# Fitting an antibody to a HigA antidote protein

A lone phenylalanine, the only one in the sequence, sits on a helix at the site examined here, along with other helical residues and a loop containing methionines and prolines. The target is a bacterial HigA family addiction module antidote protein, possibly a single domain of it, and the binder is an antibody Fv. Every structure and outcome below is a prediction, with no laboratory measurement of affinity behind it.

Target sequence: MEMYDPPSPGEFINTVYLEPAGLSYIDCAQSLGLPPSTLEQILDGSQSITPELAEKLSHGLGSSPESWLRMQEVYDAWQRRISVAGNVVK

Starting design: VH: EVHLVESGGGLVQPGRSLRLSCAASGFTFSDYDMHWVRQAPGKGLEWVSDISSDGSSTGYADSVKGRFTVSRDNAKNSLYLQMNSLRGEDTAIYYCAKMESFPDYDDDDDGDVWGQGTTVTVSS VL: DIQMTQSPILLSASVGDRVTITCRASQSILKMANWYQQRTNGSPRLLIYAASQLESGVPSRFSGSGSGTDFTLTINSLQPDDEADYYCQQLVPFLPTTFGAGTRLEIK

Computed backbone of the complex, before any changes:
């Protein structure tokens, strides 16, 4: 069983953490100990969550590094599915 | 073949303690976050607590924070809820559950699993 | 905490009807909403996950829709065995999960 159209980690961070709090990605990156460009790439989906990034995200935003890595894994699986099938599902 | 079985419920006086257990079988327990959910008589479902797969992160509902402690023993495939300073409003059926935010490609066993529940009655 | 406001609280319908239960989240939860069925004296049973995905073994007359804050469970061609309580749930990672207050579906 597979998840349909899951959020990227970046979409999740933006919608659940940044938007409700009115936080800029620059301020968030500073508190996470990340270059702003790295967080921007996470948010736009061009940077995958690595184990190192998962550690920093867990320390700053909560949960465990494993949970962050699983979110990335589920998203990557969806992306592979839509690229192979040739179907765009919204 | 996938099972969660709760135990340890009973009738207790306010202010006393109980420890609930949940035995897991039929899946790799250590791969999954686990949850406690309760349901007071005639009421809806209320999340109580969760614990990450390796036990490093825990969460609690405000109504139980400071009184309840969740733990797990992955070697024994077991989840626990220590309930201290029990109150009448803690009276409920307590369910142990495996709930996935992002179920993925796993086989048929990747979905939710809920136990049958164990009843806790706190009566003065 | 993210609140899930569910309506209606009580729904009465006949076999064969199409019924709709709605749920609103207090902030966007993307598609991270589930729907559960609970029959009298039963444990909760997952029907729909990720807002619209049918859990294995659930009849196709159940469907879910929505994204963001507004979510809907639809039961087409209502059957006698559908008499139950229904709950929406937000299961956003890293946040306390919450359930709607429930909808009792009665079959007349």
């Amino acid at each position: 069983m597979e998840m349909y159209d899951p959020p990227s980690p970046g979409e999740f961070i933006n919608t659940v953490y940044l938007e409700p709090a009115g936080l800029s990605y620059i301020d968030c990156a500073q508190s996470l100990g990340l270059p702003p460009s790295t967080l921007e790439q996470i948010l736009d989906g061009s940077q995958s969550i690595t184990p190192e990034l998962a550690e920093k995200l867990s320390h700053g935003l909560g949960s465990s590094p494993e949970s962050w890595l699983r979110m990335q894994e589920v998203y990557d699986a969806w992306q592979r599915r839509i690229s192979v099938a040739g179907n765009v599902v919204k | 073949e996938v099972h969660l079985v709760e135990s340890g419920g009973g009738l207790v006086q306010p202010g006393r303690s109980l420890r609930l257990s949940c035995a897991a079988s039929g899946f790799t327990f250590s791969d999954y976050d686990m949850h406690w959910v309760r349901q007071a008589p005639g009421k809806g479902l209320e999340w109580v607590s969760d614990i990450s797969s390796d036990g490093s992160s825990t969460g609690y509902a405000d109504s139980v924070k400071g009184r309840f402690t969740v733990s797990r023993d992955n070697a024994k495939n077991s989840l626990y809820l220590q309930m201290n300073s029990l109150r009448g409003e803690d009276t409920a059926i307590y369910y142990c559950a495996k709930m996935e935010s992002f179920p993925d490609y796993d086989d048929d066993d990747d979905g939710d699993v809920w136990g049958q529940g164990t009843t806790v009655t706190v009566s003065s | 905490d993210i609140q899930m406001t569910q309506s209606p609280i009580l729904l009465s319908a006949s076999v064969g009807d199409r019924v709709t239960i709605t749920c609103r989240a207090s902030q966007s939860i993307l598609k991270m909403a589930n729907w559960y069925q609970q029959r009298t004296n039963g444990s909760p049973r997952l029907l729909i996950y990720a807002a619209s995905q049918l859990e294995s073994g659930v009849p196709s007359r159940f469907s879910g829709s929505g994204s963001g804050t507004d979510f809907t469970l639809t039961i087409n061609s209502l059957q006698p065995d559908d008499e139950a309580d229904y709950y929406c749930q937000q299961l956003v990672p890293f946040l306390p999960t919450t359930f709607g207050a429930g909808t009792r579906l009665e079959i007349k």

The prefixes H: and L: mark the binder's heavy and light chains, each numbered sequentially, and unprefixed residues belong to the target. Each mutant is made from and compared with the template, the best design so far. The first template is the starting design, which has no reliable pose on the target.

## 1. What follows from changing L: methionine 32 to leucine and L: tyrosine 49 to valine?

Result: The mutant ranks lower. The substitutions put branched aliphatic side chains into CDR-L1 and the framework, but neither design docks convincingly, so no contact explains the drop.

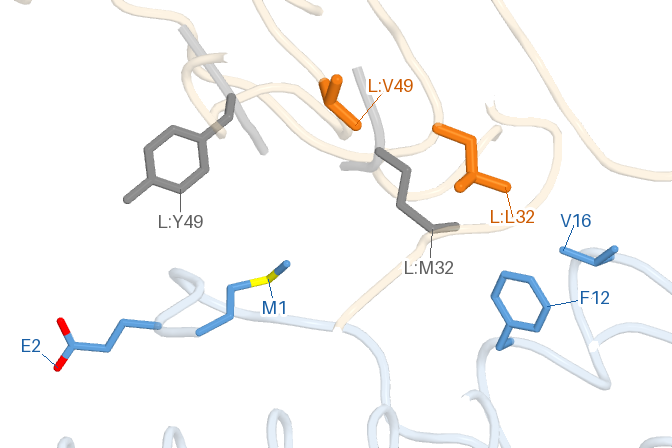
The L:Leu32 and L:Val49 substitutions are shown with target Met1, Glu2, Phe12 and Val16, with old side chains gray, new ones orange and target residues blue. These views use one predicted model apiece and draw its polar contacts as dashes; the discussion ignores those that don't recur across predictions.

## 2. How about H: phenylalanine 102 to threonine with L: alanine 50 to leucine?

Result: Predicted affinity is lower. CDR-H3 loses an aromatic ring and CDR-L2 gains bulk, but the binding position remains uncertain and the two effects cannot be separated.

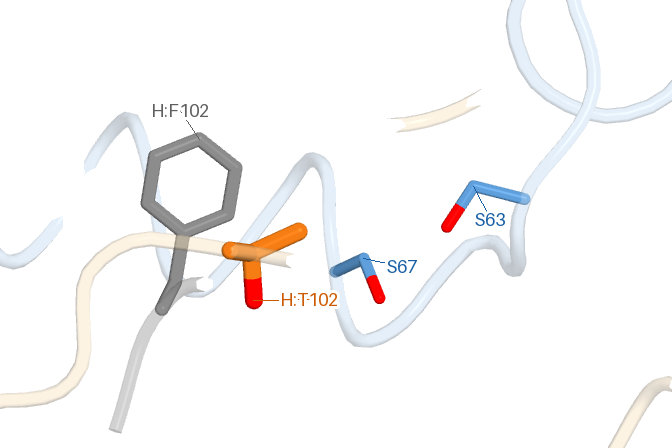
The H:Thr102 substitution is overlaid on the old binder, with target Ser63 and Ser67.

## 3. What comes of H: tyrosine 105 to glycine and L: valine 92 to arginine?

Result: This pair is inferior by the score. Glycine removes a side chain from CDR-H3, while arginine adds charge to CDR-L3. Again there is no dependable interface to interpret.

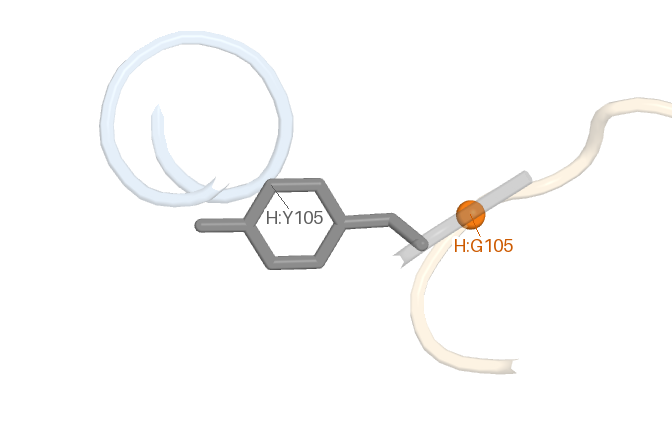
The H:Gly105 substitution is overlaid on the old binder, with no target residue close enough to draw.

## 4. How does H: aspartate 106 to serine fare with L: phenylalanine 94 to tyrosine?

Result: The combination is predicted to diminish binding. It takes a negative charge from CDR-H3 and adds a hydroxyl to CDR-L3 without settling the pose.

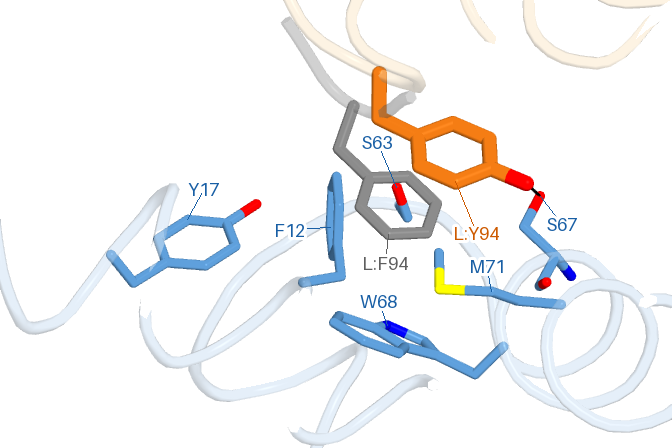
The L:Tyr94 substitution is shown with target residues including Phe12, Tyr17, Trp68 and Met71.

## 5. What about H: tyrosine 105 to leucine and L: tyrosine 49 to arginine?

Result: The ranking is essentially unchanged. Replacing these rings in CDR-H3 and the light-chain framework leaves the docking unresolved, and the starting design remains the template.

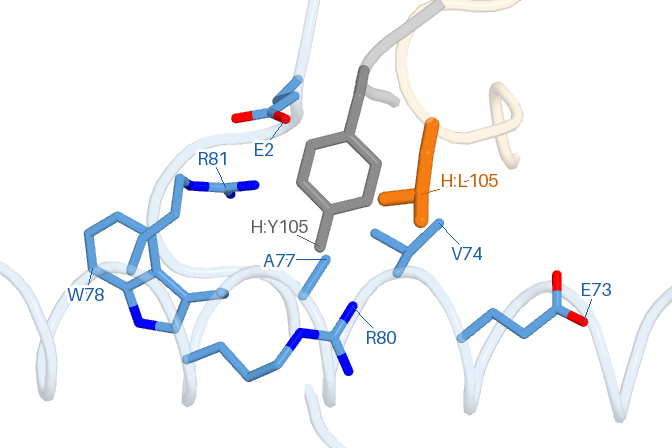
The H:Leu105 substitution is shown with target residues including Glu2, Glu73, Val74 and Trp78.

## 6. What is the effect of H: aspartate 104 to phenylalanine and L: isoleucine 29 to valine?

Result: Predicted affinity is much higher, and both substitutions enter the template. A credible pose appears, with H:Phe104 of CDR-H3 lying against Ser67 and Arg70 on a target helix. A ring can cover the hydrocarbon part of an arginine side chain in a way that a short, charged aspartate cannot.

L:Val29, in CDR-L1, makes no lasting contact with the target. The phenylalanine is therefore the more obvious contributor, although the valine might help shape its loop and neither is tested alone.

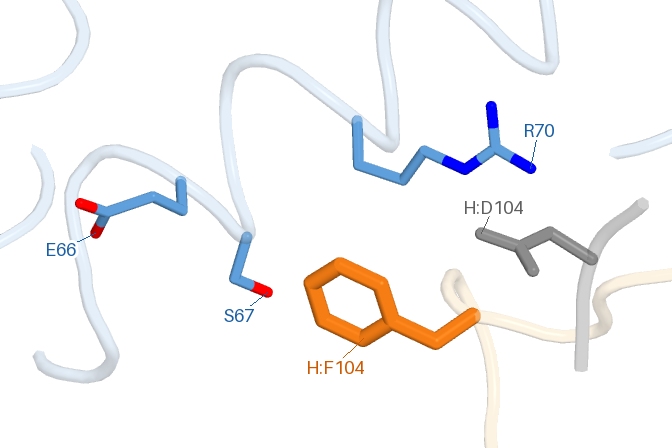
The H:Phe104 substitution is overlaid on the old binder, with target Glu66, Ser67 and Arg70.

## 7. What happens on changing H: aspartate 31 to serine?

Result: The mutant ranks far lower. Neither side chain at this CDR-H1 position touches the target consistently, yet the distant L:Phe94 loses its contact with Met71. An indirect effect is possible, but the contacts do not explain so large a drop.

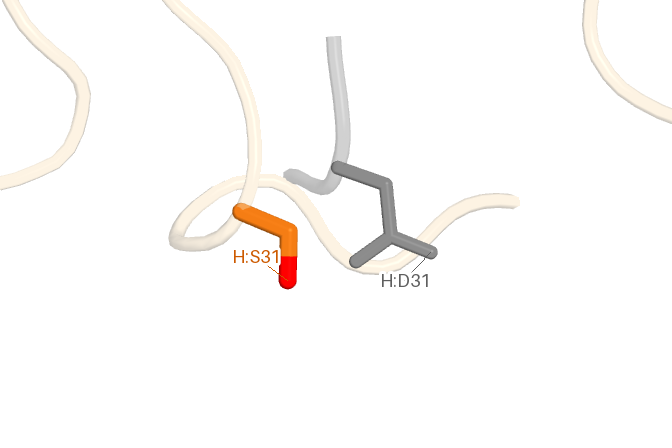
The H:Ser31 substitution is shown, with no target residue close enough to draw.

## 8. How does H: phenylalanine 104 to tyrosine compare?

Result: It is predicted to diminish binding sharply. The ring keeps Arg70 but leaves Ser67, and the binder moves on the target. Neighboring H:Pro103 loses Ser67, Arg70 and Met71, while new contacts form between H:Phe102 and Val74 and between L:Gln53 and Tyr4.

Only a hydroxyl has been added. Its bulk or its need for a hydrogen-bond partner may keep CDR-H3 from seating as before on the helix.

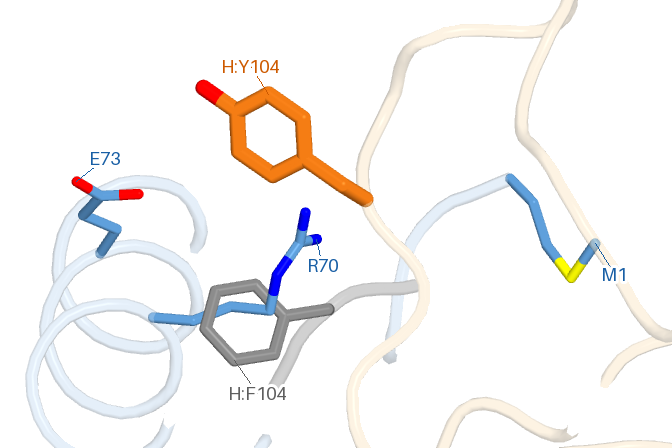
The H:Tyr104 substitution is overlaid on the old binder, with target Met1, Arg70 and Glu73.

## 9. What does L: phenylalanine 94 to tyrosine do on its own?

Result: The mutant is far inferior by the score. In the template, this CDR-L3 ring nestles against Phe12, Ser63 and Met71, whereas tyrosine rests on Tyr17 in an altered pose. H:Pro103 loses Ser67 and Arg70, and H:Phe104 loses Ser67, although L:Lys31 gains Met3. The largely nonpolar recess probably has little room for a hydroxyl.

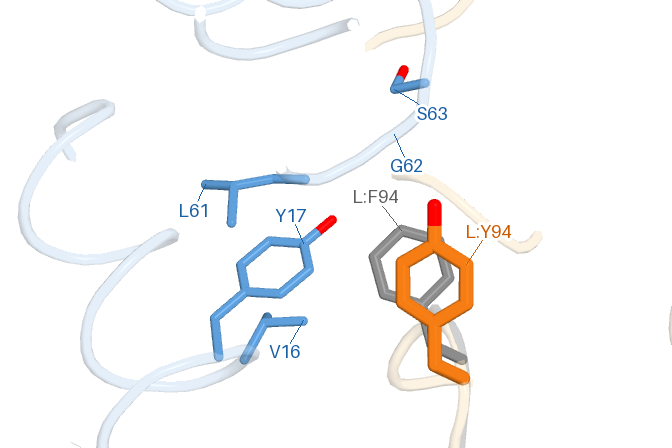
The L:Tyr94 substitution is overlaid on the old binder, with target residues including Val16, Tyr17 and Ser63.

## 10. What is the outcome of L: leucine 30 to glycine?

Result: Predicted affinity is much lower. The CDR-L1 leucine covers Pro7, Glu11, Phe12 and Thr15, spanning the target's N-terminal loop and the following helix. With glycine, no reliable pose survives. Loss of that packing is a likely cause, perhaps compounded by a more flexible backbone.

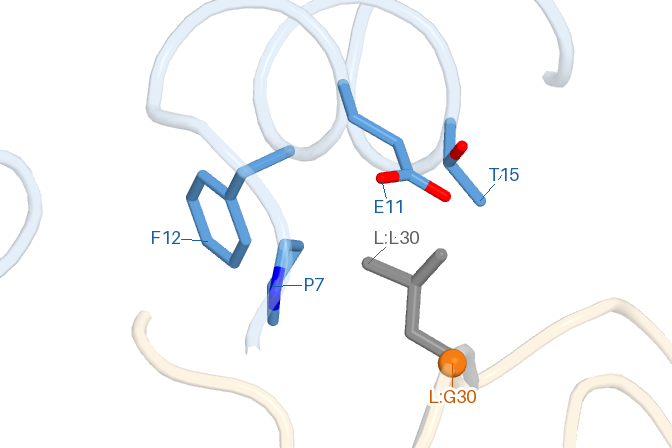
The L:Gly30 mutant is laid onto the template's pose, with target Pro7, Glu11, Phe12 and Thr15.

## 11. What do L: lysine 31 to arginine and L: methionine 32 to phenylalanine do together?

Result: They are predicted to boost binding, and this mutant becomes the template. In CDR-L1, the lysine's salt bridge to Asp5 gives way to an arginine that lies against Asp5 and hydrogen-bonds to the backbone of Tyr4. Where the methionine touches only Phe12, L:Phe32 reaches Met3, Pro7 and Phe12, a nonpolar cluster well suited to a flat ring.

CDR-H3 adjusts too: H:Tyr105 gains Glu2, H:Phe102 loses Met3 and Pro7, and H:Pro103 loses Ser67. Either substitution, or both, could account for the improvement.

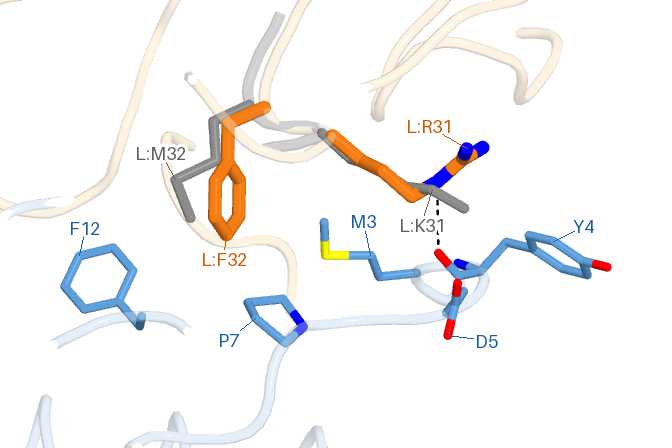
The L:Arg31 and L:Phe32 substitutions are shown with target Met3, Tyr4, Asp5, Pro7 and Phe12.

## 12. What about H: phenylalanine 102 to leucine with L: phenylalanine 94 to tryptophan?

Result: This mutant ranks far below the template. In CDR-H3, position 102 exchanges its contacts with Arg70 and Met71 for one with Met3. In CDR-L3, tryptophan keeps Ser67 and Met71 but loses Phe12, Ser63 and Trp68.

As with tyrosine, a side chain larger than phenylalanine seems to fit poorly at L:94, though the leucine may share the blame.

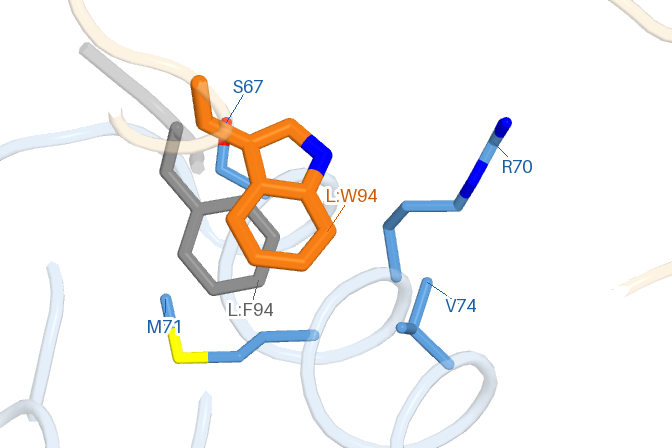
The L:Trp94 substitution is overlaid on the old binder, with target Ser67, Arg70, Met71 and Val74.

## 13. How do H: tyrosine 105 to arginine and L: glutamine 27 to phenylalanine fare?

Result: The pair is inferior by the score. The tyrosine in CDR-H3 rests on Glu2, but arginine contacts Met1 instead and forms no salt bridge with the glutamate. L:Phe27, in CDR-L1, reaches only Pro20, as glutamine does.

H:Phe102 trades Met71 for Met3, and H:Phe104 gains Ser67. These mixed changes point to no single cause.

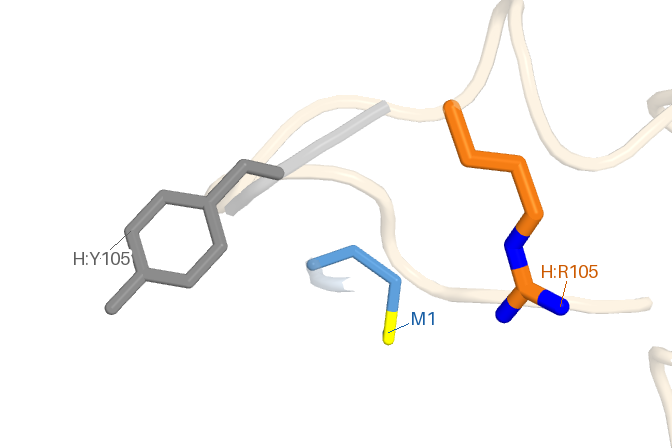
The H:Arg105 substitution is overlaid on the old binder, with target Met1.

## 14. What follows from L: leucine 30 to phenylalanine and L: valine 92 to serine?

Result: Predicted affinity is lower. L:Phe30 retains the leucine's partners, Pro7, Glu11, Phe12 and Thr15. In CDR-L3, however, valine fits against Phe12 and Val16, while serine only grazes Phe12. Contacts also vanish between L:Phe32 and Phe12, L:Gln27 and Pro20, and H:Tyr105 and Glu2.

A small polar residue plausibly covers this hydrophobic patch less well, but the bulkier ring at L:30 could also disturb its neighbors.

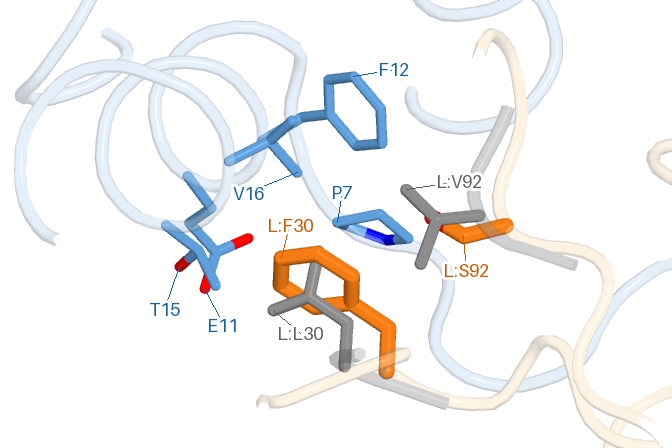
The L:Phe30 and L:Ser92 substitutions are shown with target Pro7, Glu11, Phe12, Thr15 and Val16.

## 15. What happens with L: leucine 30 to serine?

Result: The substitution is predicted to diminish binding severely. The template's packing against Pro7, Glu11, Phe12 and Thr15 gives way to an uncertain pose. Serine is less flexible than glycine, so missing nonpolar bulk is the likelier explanation for both.

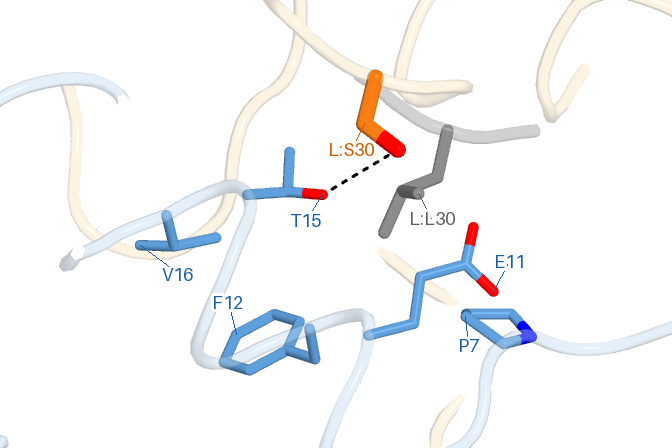
The L:Ser30 substitution is shown with target Pro7, Glu11, Phe12, Thr15 and Val16.

## 16. And L: leucine 30 to threonine?

Result: Threonine ranks far lower. Despite its methyl group, it yields no trustworthy pose in place of the leucine's grip on the patch around Phe12. Leucine and phenylalanine both support docking, which suggests that this position needs a longer hydrophobic side chain.

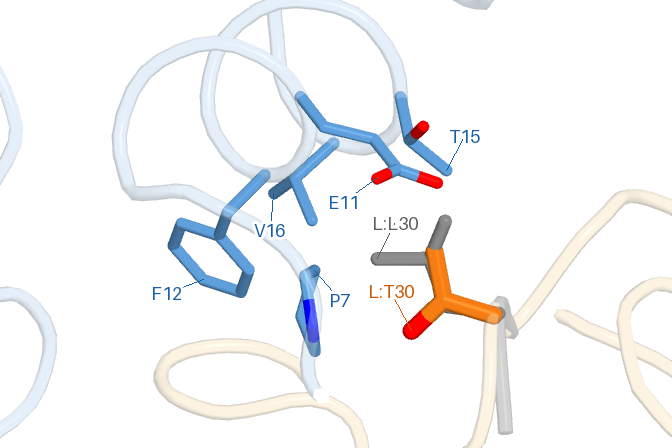
The L:Thr30 substitution is shown with target Pro7, Glu11, Phe12, Thr15 and Val16.

## 17. What is the effect of L: leucine 91 to aspartate?

Result: The mutant is superior by the score and becomes the template. Neither residue at this CDR-L3 position holds a contact with the target, but H:Phe102 gains Met3, Pro6 and Pro7. The aspartate may act indirectly by changing how CDR-H3 sits beside the light chain, though the contacts do not reveal how.

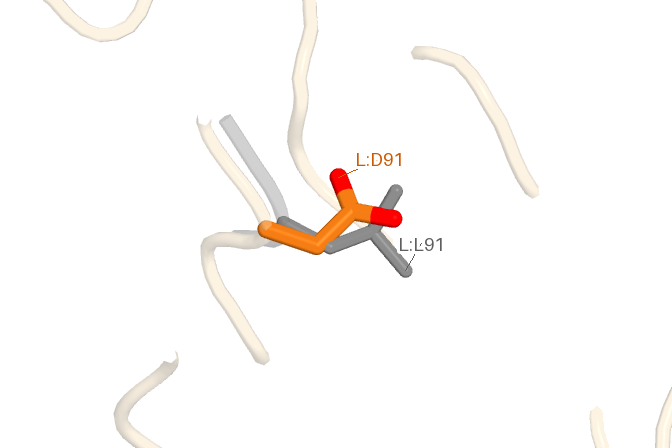
The L:Asp91 substitution is shown, with no target residue close enough to draw.

## Which design comes out on top?

Mutant 17 is the best overall, with a confidently modelled interface and much higher predicted affinity than the starting design. It carries H:Phe104, L:Val29, L:Arg31, L:Phe32 and L:Asp91.

Final design: VH: EVHLVESGGGLVQPGRSLRLSCAASGFTFSDYDMHWVRQAPGKGLEWVSDISSDGSSTGYADSVKGRFTVSRDNAKNSLYLQMNSLRGEDTAIYYCAKMESFPFYDDDDDGDVWGQGTTVTVSS VL: DIQMTQSPILLSASVGDRVTITCRASQSVLRFANWYQQRTNGSPRLLIYAASQLESGVPSRFSGSGSGTDFTLTINSLQPDDEADYYCQQDVPFLPTTFGAGTRLEIK

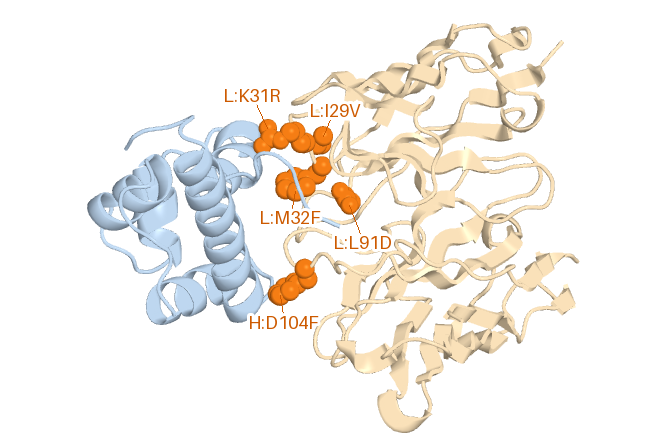
The final complex shows the target in pale blue, the binder in pale orange and the side chains that differ from the start as orange spheres.

## What does this target want from a binder?

The predictions favor a hydrophobic collar around Phe12, formed by L:Leu30, L:Phe32, L:Val92, L:Pro93 and L:Phe94. The clearest preferences are a sizable nonpolar side chain at L:30 and phenylalanine at L:94, which also reaches Ser63, Ser67, Trp68 and Met71.

Along the helix bearing Arg70, they favor H:Phe104 against Glu66, Ser67 and Arg70, beside H:Pro103, whose backbone hydrogen-bonds to Arg70. H:Phe102 links Met71 and Val74 to the N-terminal loop. That loop offers both packing, used by H:Tyr105, and backbone hydrogen bonds: Met1 with H:Asp106, Glu2 with L:Tyr49 and L:Gln53, and Tyr4 with L:Arg31.

The predictions argue against glycine or small polar residues at L:30 and tyrosine at H:104 or L:94. Tryptophan at L:94 and serine at L:92 are suspect, though each is tested only in a pair. Positions without direct target contact also deserve care, since the predictions favor aspartate over serine at H:31 and over leucine at L:91.